Interviewer: The target is a carbonic anhydrase from the plant order Malpighiales, possibly a single domain: MLSLLIDILVHISILSESSYHLLPPSPSNMLLYIEATGRGPSKWGQLDPKWKACGDGKSQSPIDLLHQNVKVLCGQQDQLRRDYKPANATIISRGHDIMVSWKGDAGKISINGTDYNLQHSHWHVPSEHTINGKKFDLELHIVHVNSLGEAAAVVGILYKYGKPDPFLSKLFPSIKSVTKQEKSLGILDPNKIVFGSRKSYRYIGSLSTPPCTEGVIWTVVKKVRTVSREQVQLLRDVVDDGYQANARPIQALNGRAVYSCSIRDRDL

The starting binder is a nanobody: QLQLVESGGGLVQAGGSLRLSCTASGSNYHMGWFRQGPGKEREFVAYINSNGSRIYYADSVKGRFTISRDNAKNTLYLQMNSLKSEDTAVYYCAALDSRRNTFDVWGKGTRVTVSS

Co-folded model of the target and the binder:
Amino acid sequence: MLSLLIDILVHISILSESSYHLLPPSPSNMLLYIEATGRGPSKWGQLDPKWKACGDGKSQSPIDLLHQNVKVLCGQQDQLRRDYKPANATIISRGHDIMVSWKGDAGKISINGTDYNLQHSHWHVPSEHTINGKKFDLELHIVHVNSLGEAAAVVGILYKYGKPDPFLSKLFPSIKSVTKQEKSLGILDPNKIVFGSRKSYRYIGSLSTPPCTEGVIWTVVKKVRTVSREQVQLLRDVVDDGYQANARPIQALNGRAVYSCSIRDRDL
Amino acid sequence: QLQLVESGGGLVQAGGSLRLSCTASGSNYHMGWFRQGPGKEREFVAYINSNGSRIYYADSVKGRFTISRDNAKNTLYLQMNSLKSEDTAVYYCAALDSRRNTFDVWGKGTRVTVSS
């Protein structure tokens, strides 16, 4: 009886952790982005049974967004409709990256009549997606969950060095003091994340970190925005050692279609 | 240019111990030990970050080898205990380029032979 209760409690804890986090247990002691250690991205599918999709999945992310492979405009129902609102937010270092989470209802996106609630955003240095083989200096991921709380739709924004990004400028003091414990940002308006364009690439892919779960709707904004070298260096300075470069290499398209889709605000 | 020089290699009997050193011409590098056995590809042994707070071992050496550093002397160490014949290799230290996640600077290596 005691053994069964302990097993149930451990099972509940494991499920809760894996359902709300995109990274493996104990990431602080794992060098997941250094191939020479035998634990880099090419080996992720072999490191944990839960990560098999990283090695054998056929719909993986990121991809090269090669313009000659963009076949068709999305239908109107497949356009992304954005309906964000201000909510309390927190910031944390997860070790492998920096994450901003909205606590409570920060709104949603809608694709094909399905709503995906805004959960969090995080950054990769350098970019994960490429355009015509070109890698960029930063990528922001805005992660949205389905009705089961699973990460299901991600908006990607690409940056090259240039003028400072306003969203990162607002967060700069908080990122500078970030720790492994959540810190309140107060009310944060996710509409302050500037997309810069209503045009996007759309495809079906995966989480770009273990467990690399497939079935994720990707919308990558076509406009490459700017970010300052100082802002990118801050993000590198505050992650754990071995994560200053935390981009997964591009994955095979495997015959998947890439569409051109519009982004609209819901009130329009 | 960063230079790395290993020392402390030699012949040792199985079950024995040996301490390798790596002297660097500069500081503030994340460092690793690697080895290449006869007819084998080079393999990872151990990693230590620049201030020594993060350490990782390959499974084949965990519990037997200890990586450490003395930053005042710009020196990296590998204490190898309970040596086995399969530990016979040329041992290299290397410095990480953290912006690329690659080990770009290597020493010339020091030979360790474990006899049965």
């Amino acid at each position: 009886m005691l053994s069964l209760l302990i097993d149930i409690l451990v099972h509940i804890s494991i499920l809760s952790e894996s359902s709300y986090h995109l990274l493996p247990p104990s990431p602080s002691n794992m060098l997941l982005y250094i191939e020479a250690t035998g634990r880099g991205p090419s080996k992720w599918g072999q490191l944990d049974p839960k990560w098999k999709a990283c090695g054998d999945g056929k719909s993986q992310s990121p991809i090269d967004l090669l313009h000659q492979n963009v076949k068709v405009l999305c239908g109107q129902q497949d356009q992304l409709r954005r309906d964000y609102k201000p909510a309390n937010a927190t910031i944390i270092s997860r070790g492998h990256d920096i994450m901003v989470s909205w606590k409570g209802d920060a709104g949603k996106i809608s694709i094909n009549g399905t709503d995906y609630n805004l959960q969090h955003s995080h950054w990769h240095v350098p970019s994960e997606h490429t355009i015509n083989g070109k890698k960029f200096d930063l990528e922001l991921h805005i992660v949205h969950v389905n009705s089961l709380g699973e990460a299901a739709a991600v908006v990607g924004i690409l940056y090259k060095y240039g003028k400072p990004d306003p969203f990162l400028s607002k967060l700069f003091p908080s990122i500078k003091s970030v720790t492994k414990q959540e810190k309140s940002l107060g009310i944060l308006d996710p509409n302050k994340i500037v997309f810069g364009s209503r045009k996007s690439y759309r495809y079906i892919g995966s989480l770009s970190t273990p467990p690399c779960t497939e079935g994720v709707i990707w919308t990558v904004v076509k406009k490459v925005r700017t970010v300052s070298r100082e802002q990118v260096q801050l993000l590198r300075d505050v992650v754990d050692d071995g994560y200053q470069a935390n981009a997964r290499p591009i994955q095979a398209l495997n015959g998947r279609a890439v569409y051109s889709c519009s982004i609209r605000d819901r009130d329009l | 240019q960063l230079q790395l020089v290993e020392s402390g290699g030699g012949l040792v009997q199985a079950g024995g111990s040996l301490r390798l050193s790596c002297t660097a011409s500069g500081s503030n590098y994340h460092m690793g030990w690697f080895r290449q056995g006869p007819g084998k590809e080079r393999e990872f042994v151990a990693y230590i970050n620049s201030n020594g707070s993060r350490i990782y071992y390959a499974d084949s050496v965990k519990g037997r080898f200890t990586i450490s550093r003395d930053n005042a002397k710009n020196t990296l160490y590998l204490q190898m205990n309970s040596l086995k014949s399969e530990d016979t290799a040329v041992y290299y230290c290397a410095a990480l380029d953290s912006r690329r996640n690659t080990f770009d600077v290597w020493g010339k290596g020091t030979r360790v032979t474990v006899s049965s």

Where do they meet?

Designer: All structures and outcomes here are computed, not measured. Numbering is sequential along each chain, with no antibody scheme. Binder Y47 and Y56 rest on target loop residue L31, binder F34 and F44 on target helix residues A36 and T37, and binder L96 and F103 on target I34. Binder H30 and N49 meet target D241, while binder N101 hydrogen-bonds to the target backbone at Y33 and A245.

Interviewer: With that nanobody as the reference, could the mutation N101P boost predicted binding?

Designer: No, predicted binding falls sharply, with no reliable pose. Proline lacks asparagine's side-chain amide and constrains the loop, which probably breaks the bridge between target Y33 and A245.

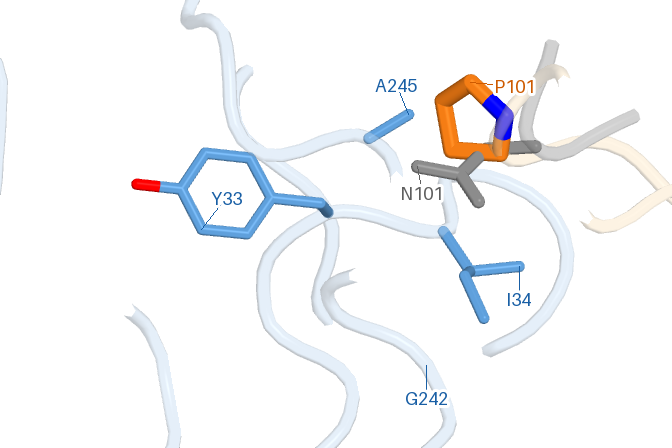
N101P near target Y33 and A245, with the old side chain gray, the new orange and target residues blue. Only one of the repeated predictions is pictured each time, with dashes for its possible hydrogen bonds; some don't hold up in repeat predictions, and the text doesn't count them.

Interviewer: Is the Y47I variant predicted to bind more strongly?

Designer: Yes, it is, and it becomes the reference. The smaller side chain trades target L31 for M30. Binder H30, R99 and N101 gain contacts with target M30, R236 and G242 respectively, suggesting the whole interface settles differently.

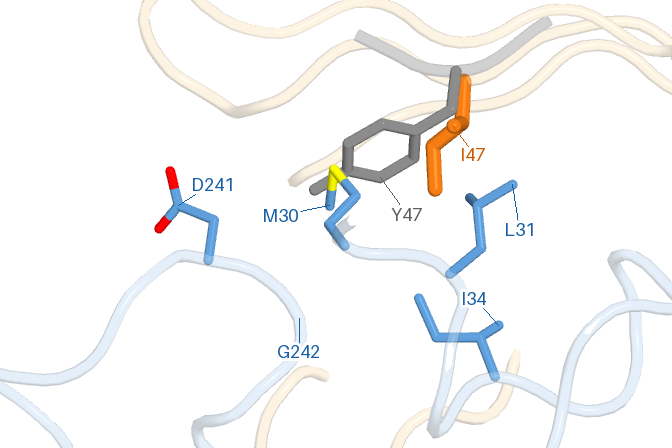
Y47I near target M30 and L31.

Interviewer: Is a variant with H30I, I55T, Y56L and S98T expected to bind worse?

Designer: No, better, and all four carry forward. Binder T98 adds hydrogen bonds to target R236, I30 lies against target D241, L56 covers target L31 and R39, and T55 grazes target M30. Binder S50 now hydrogen-bonds to target D241, replacing binder H30 and N49 in that role. The new bonds may help, but no single mutation can be credited.

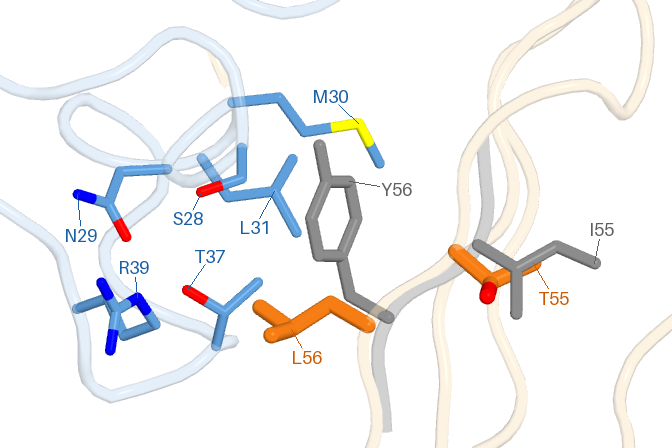
Y56L and I55T near target M30, L31 and R39.

Interviewer: Could I30G, I47Y, T98P and R99Y strengthen the modelled binding?

Designer: No, it weakens. Binder Y99 hydrogen-bonds to target Q233, but G30 lets go of target D241 and P98 loses the bonds to target R236. Those losses plausibly outweigh the gain.

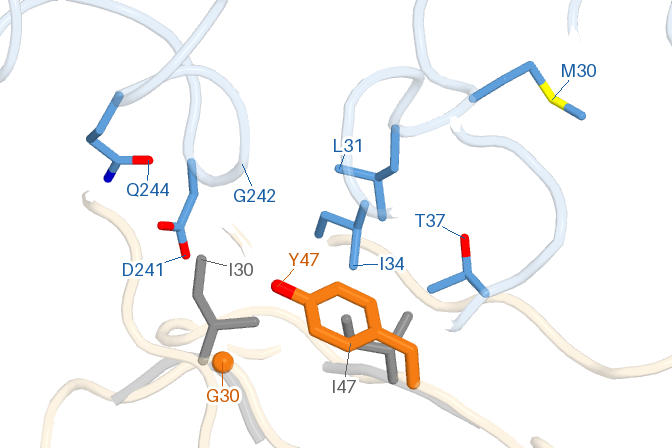
I47Y and I30G near target L31, I34 and D241.

Interviewer: Is I47Y with S50K and R54N predicted to bind more tightly?

Designer: Yes, and this becomes the reference. Binder Y47 sits on target L31, and K50 lies against target D241, keeping the backbone hydrogen bond. R54N removes a positive charge near target K180, possibly easing repulsion, though the effects aren't separated.

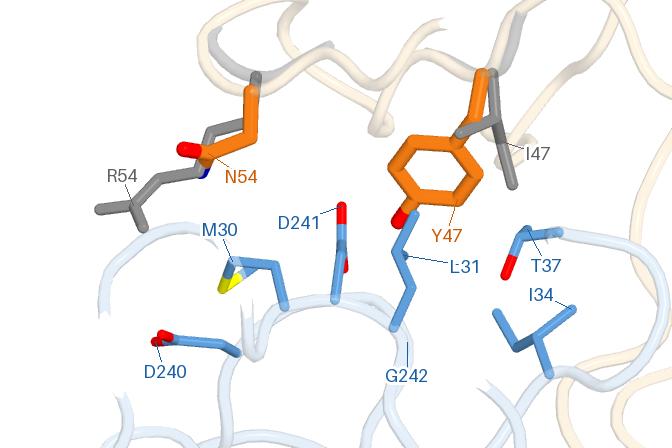
I47Y and R54N near target M30, L31 and D241.

Interviewer: Should we expect I30W, Y47F and N49R to make binding worse?

Designer: Yes, far worse in the prediction. All three keep their partners, but binder K50 loses target D241, and T98 loses its backbone bond to target R236. Added bulk around target D241 may displace them.

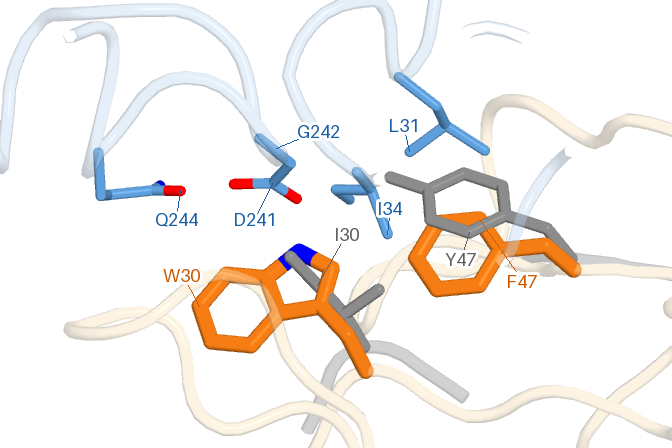
I30W and Y47F near target L31 and D241.

Interviewer: Could L56Y raise the predicted affinity?

Designer: No, it likely stays level, so leucine remains. Tyrosine misses target T37 but still covers target L31 and R39, suggesting either side chain supplies enough nonpolar surface.

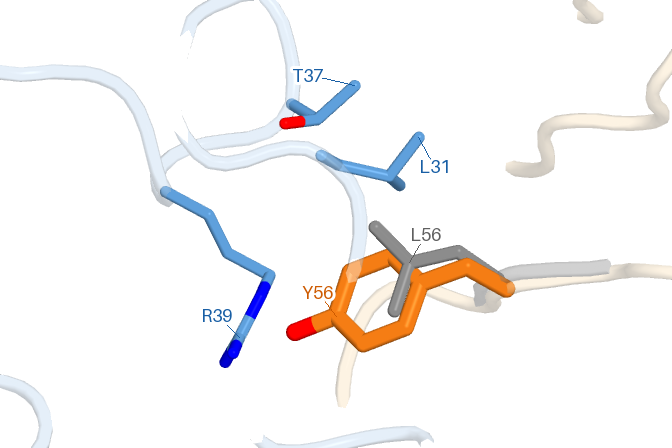
L56Y near target L31, T37 and R39.

Interviewer: Is Y47W predicted to bind more strongly?

Designer: No, it appears comparable, and tyrosine stays. Tryptophan leans on target D241 instead of L31, perhaps exchanging one useful contact for another.

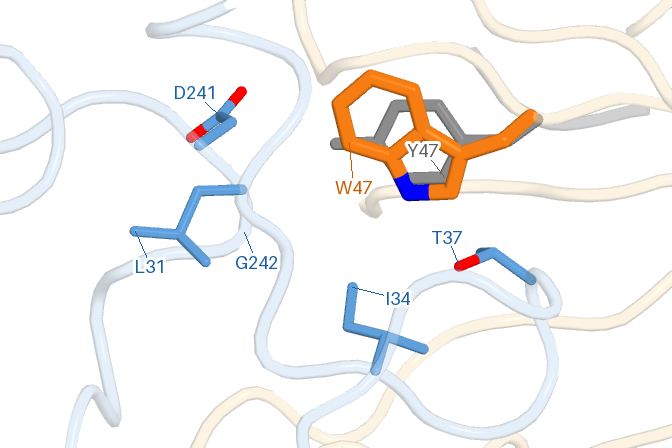
Y47W near target L31 and D241.

Interviewer: Is N49R alone expected to bind worse?

Designer: Yes, far worse. Arginine stays against target D241 and adds a salt bridge to target D240, so the contacts don't explain the drop. This mutation could, however, account for the earlier result with I30W and Y47F.

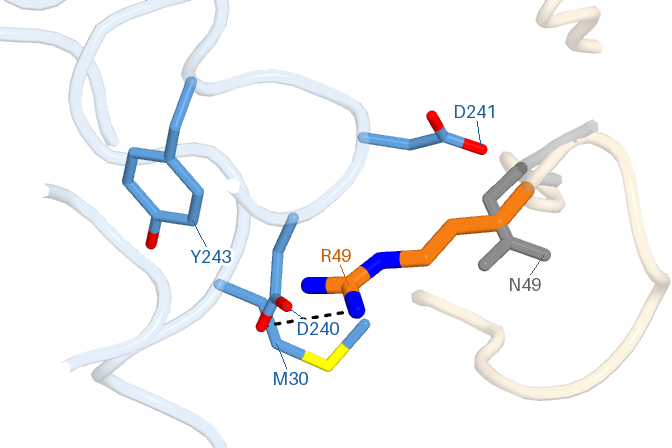
N49R near target D240 and D241.

Interviewer: Could I30A, Y47K, R99G and F103L improve computed binding?

Designer: No, it drops steeply, and no dependable pose emerges. The replaced residues touch target D241, L31, R236 and A36 respectively, so several supports probably go at once.

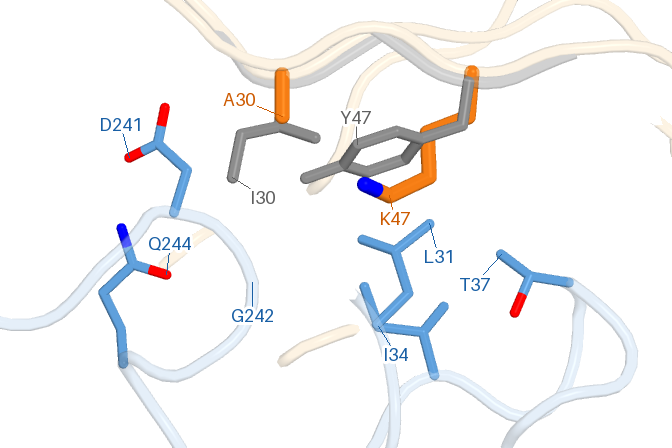
Y47K and I30A laid onto the reference's pose, near target L31 and D241.

Interviewer: Do N54G, L96H and N101D give stronger predicted binding?

Designer: No, much weaker, with the pose uncertain. Aspartate's side chain cannot donate asparagine's hydrogen bonds to the target backbone, and histidine is more polar than the leucine against target I34. Either could contribute.

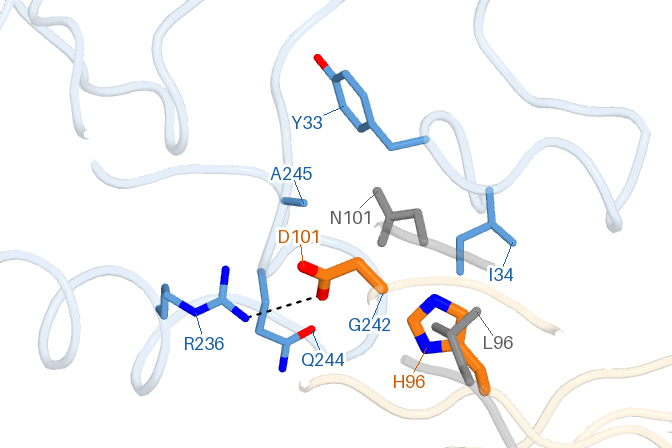
N101D and L96H near target Y33, I34 and A245.

Interviewer: Is a variant with I30Y, N49L, L56D and T98V expected to bind worse?

Designer: Yes, much worse. Binder Y30 gains hydrogen bonds to target D241 and Q244, and D56 forms a salt bridge with target R39. But D56 abandons target L31 and T37, V98 loses the bonds to target R236, and binder K50 loses its backbone bond. The new polar contacts apparently cannot compensate.

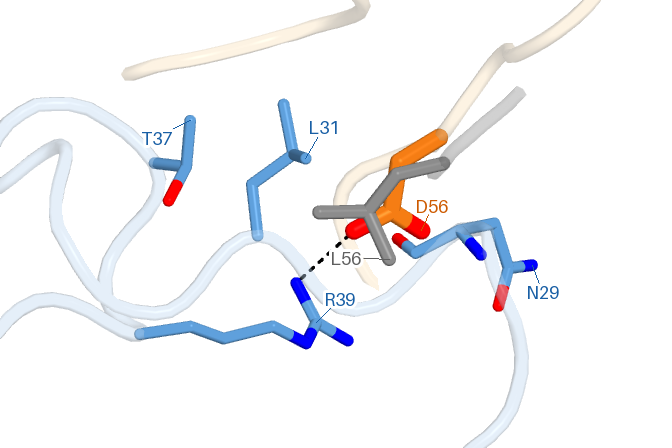
L56D near target L31, T37 and R39.

Interviewer: Could Y47K alone boost predicted binding?

Designer: No, it greatly reduces it. Lysine finds no lasting partner, and binder T98 loses its backbone bond to target R236. A charged group seems poorly suited beside target L31, where isoleucine, tyrosine and tryptophan are all tolerated.

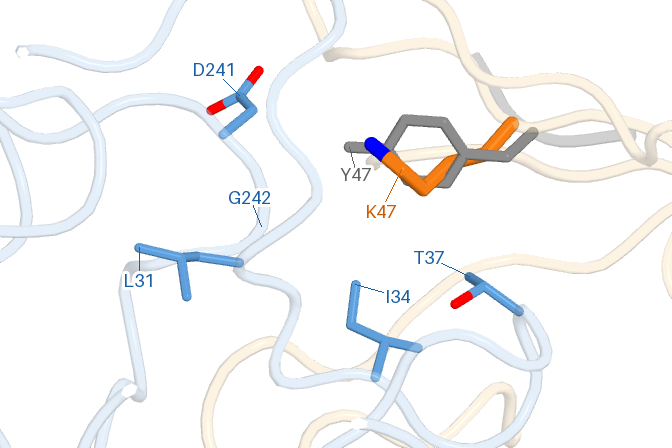
Y47K near target L31 and I34.

Interviewer: Are N28D, I30N, N54L and L56Y predicted to tighten binding?

Designer: No, they appear to weaken it. Binder L54 reaches target M30 and L31, but N30 only brushes target D241, and binder K50 and T98 lose their backbone bonds. Since binder D28 makes no stable contact and L56Y alone is neutral, I30N is a plausible but unproven cause.

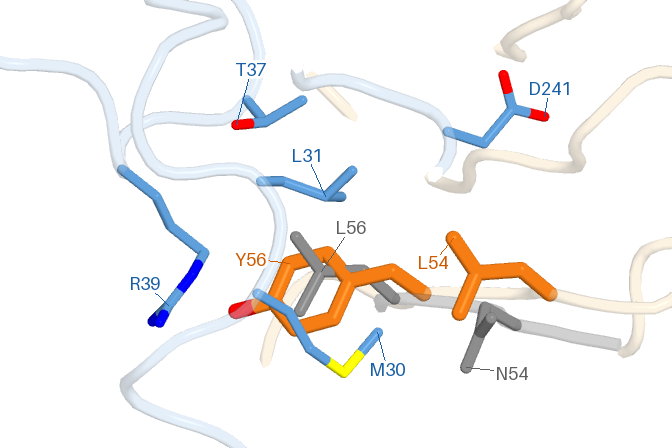
L56Y and N54L near target M30, L31 and R39.

Interviewer: Is I30L with N49G and K50G going to bind worse in the prediction?

Designer: Yes, worse. Binder L30 still touches target D241 and G50 keeps its backbone bond, but the glycines strip away side-chain packing around that aspartate. They may also loosen the binder's loop.

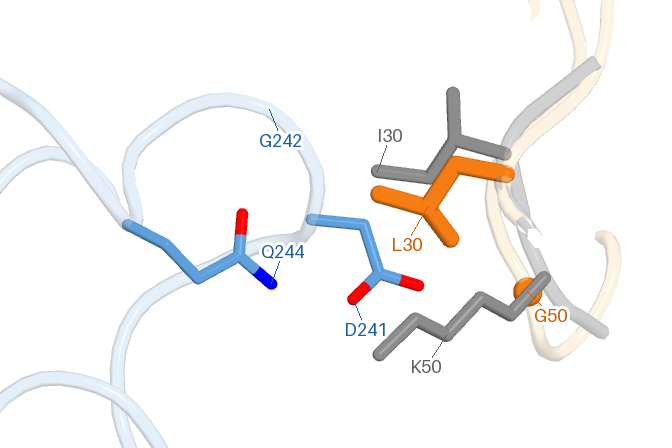
I30L and K50G near target D241.

Interviewer: Could I30L, N49S, T98I and N101P increase modelled affinity?

Designer: No, it falls sharply, leaving no trustworthy pose. Isoleucine lacks the threonine hydroxyl that can bond to target R236, but N101P may be enough, given its effect on the starting nanobody.

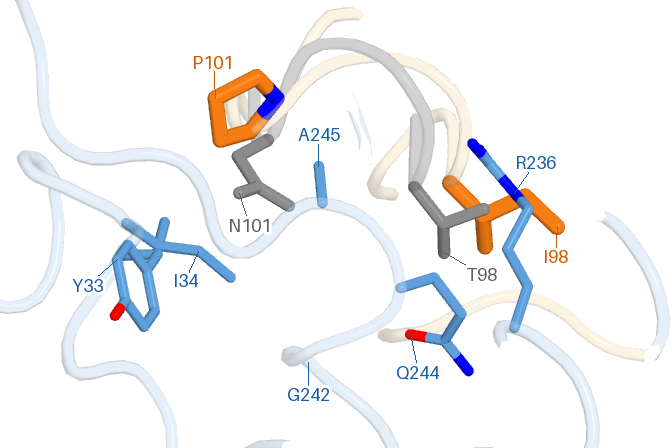
N101P and T98I near target Y33, R236 and A245.

Interviewer: Is N54T predicted to bind more strongly?

Designer: No, it appears comparable, so asparagine stays. Asparagine has no regular partner and threonine merely skims target M30, leaving the interface much the same.

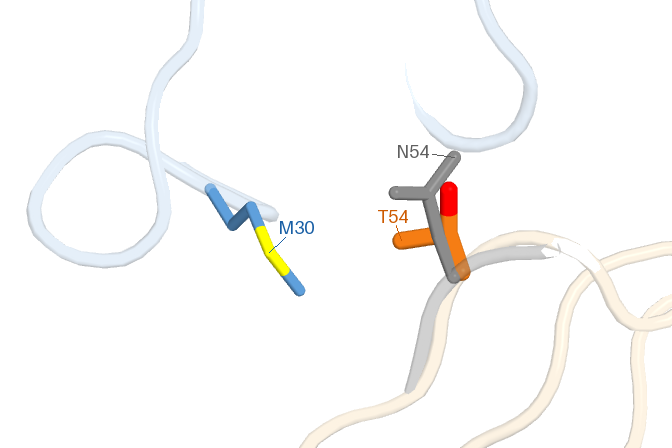
N54T near target M30.

Interviewer: Which design comes out best overall?

Designer: The one carrying H30I, S50K, R54N, I55T, Y56L and S98T, with tyrosine restored at 47. It has a confidently modelled interface and is predicted to bind far better than the start: QLQLVESGGGLVQAGGSLRLSCTASGSNYIMGWFRQGPGKEREFVAYINKNGSNTLYADSVKGRFTISRDNAKNTLYLQMNSLKSEDTAVYYCAALDTRRNTFDVWGKGTRVTVSS

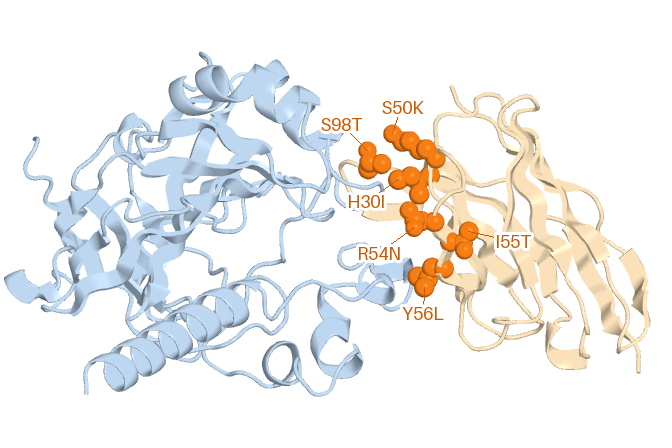
The final complex, with the target pale blue, the binder pale orange and side chains that differ from the start as orange spheres.

Interviewer: What does this target want from a binder?

Designer: The predictions favor nonpolar or aromatic cover over target L31, I34, A36 and T37. That comes from binder F34, F44, L96 and F103, with tyrosine or tryptophan at 47 and leucine or tyrosine at 56. Around target D241, they favor packing from binder I30, N49 and K50, plus a backbone hydrogen bond from position 50. Binder N101 bridges the target backbone at Y33 and A245, and binder T98 bonds to target R236. A small neutral residue suffices at binder position 54. The preferences at 30, 50 and 98 rest on combined mutations, so they are less certain.

In the binder, the predictions argue against proline at 101, lysine at 47 and arginine at 49, and more tentatively against aspartate at 56 or 101 and glycine at 30, 49 or 50. They favor preserving the existing packing and backbone hydrogen bonds over adding a salt bridge.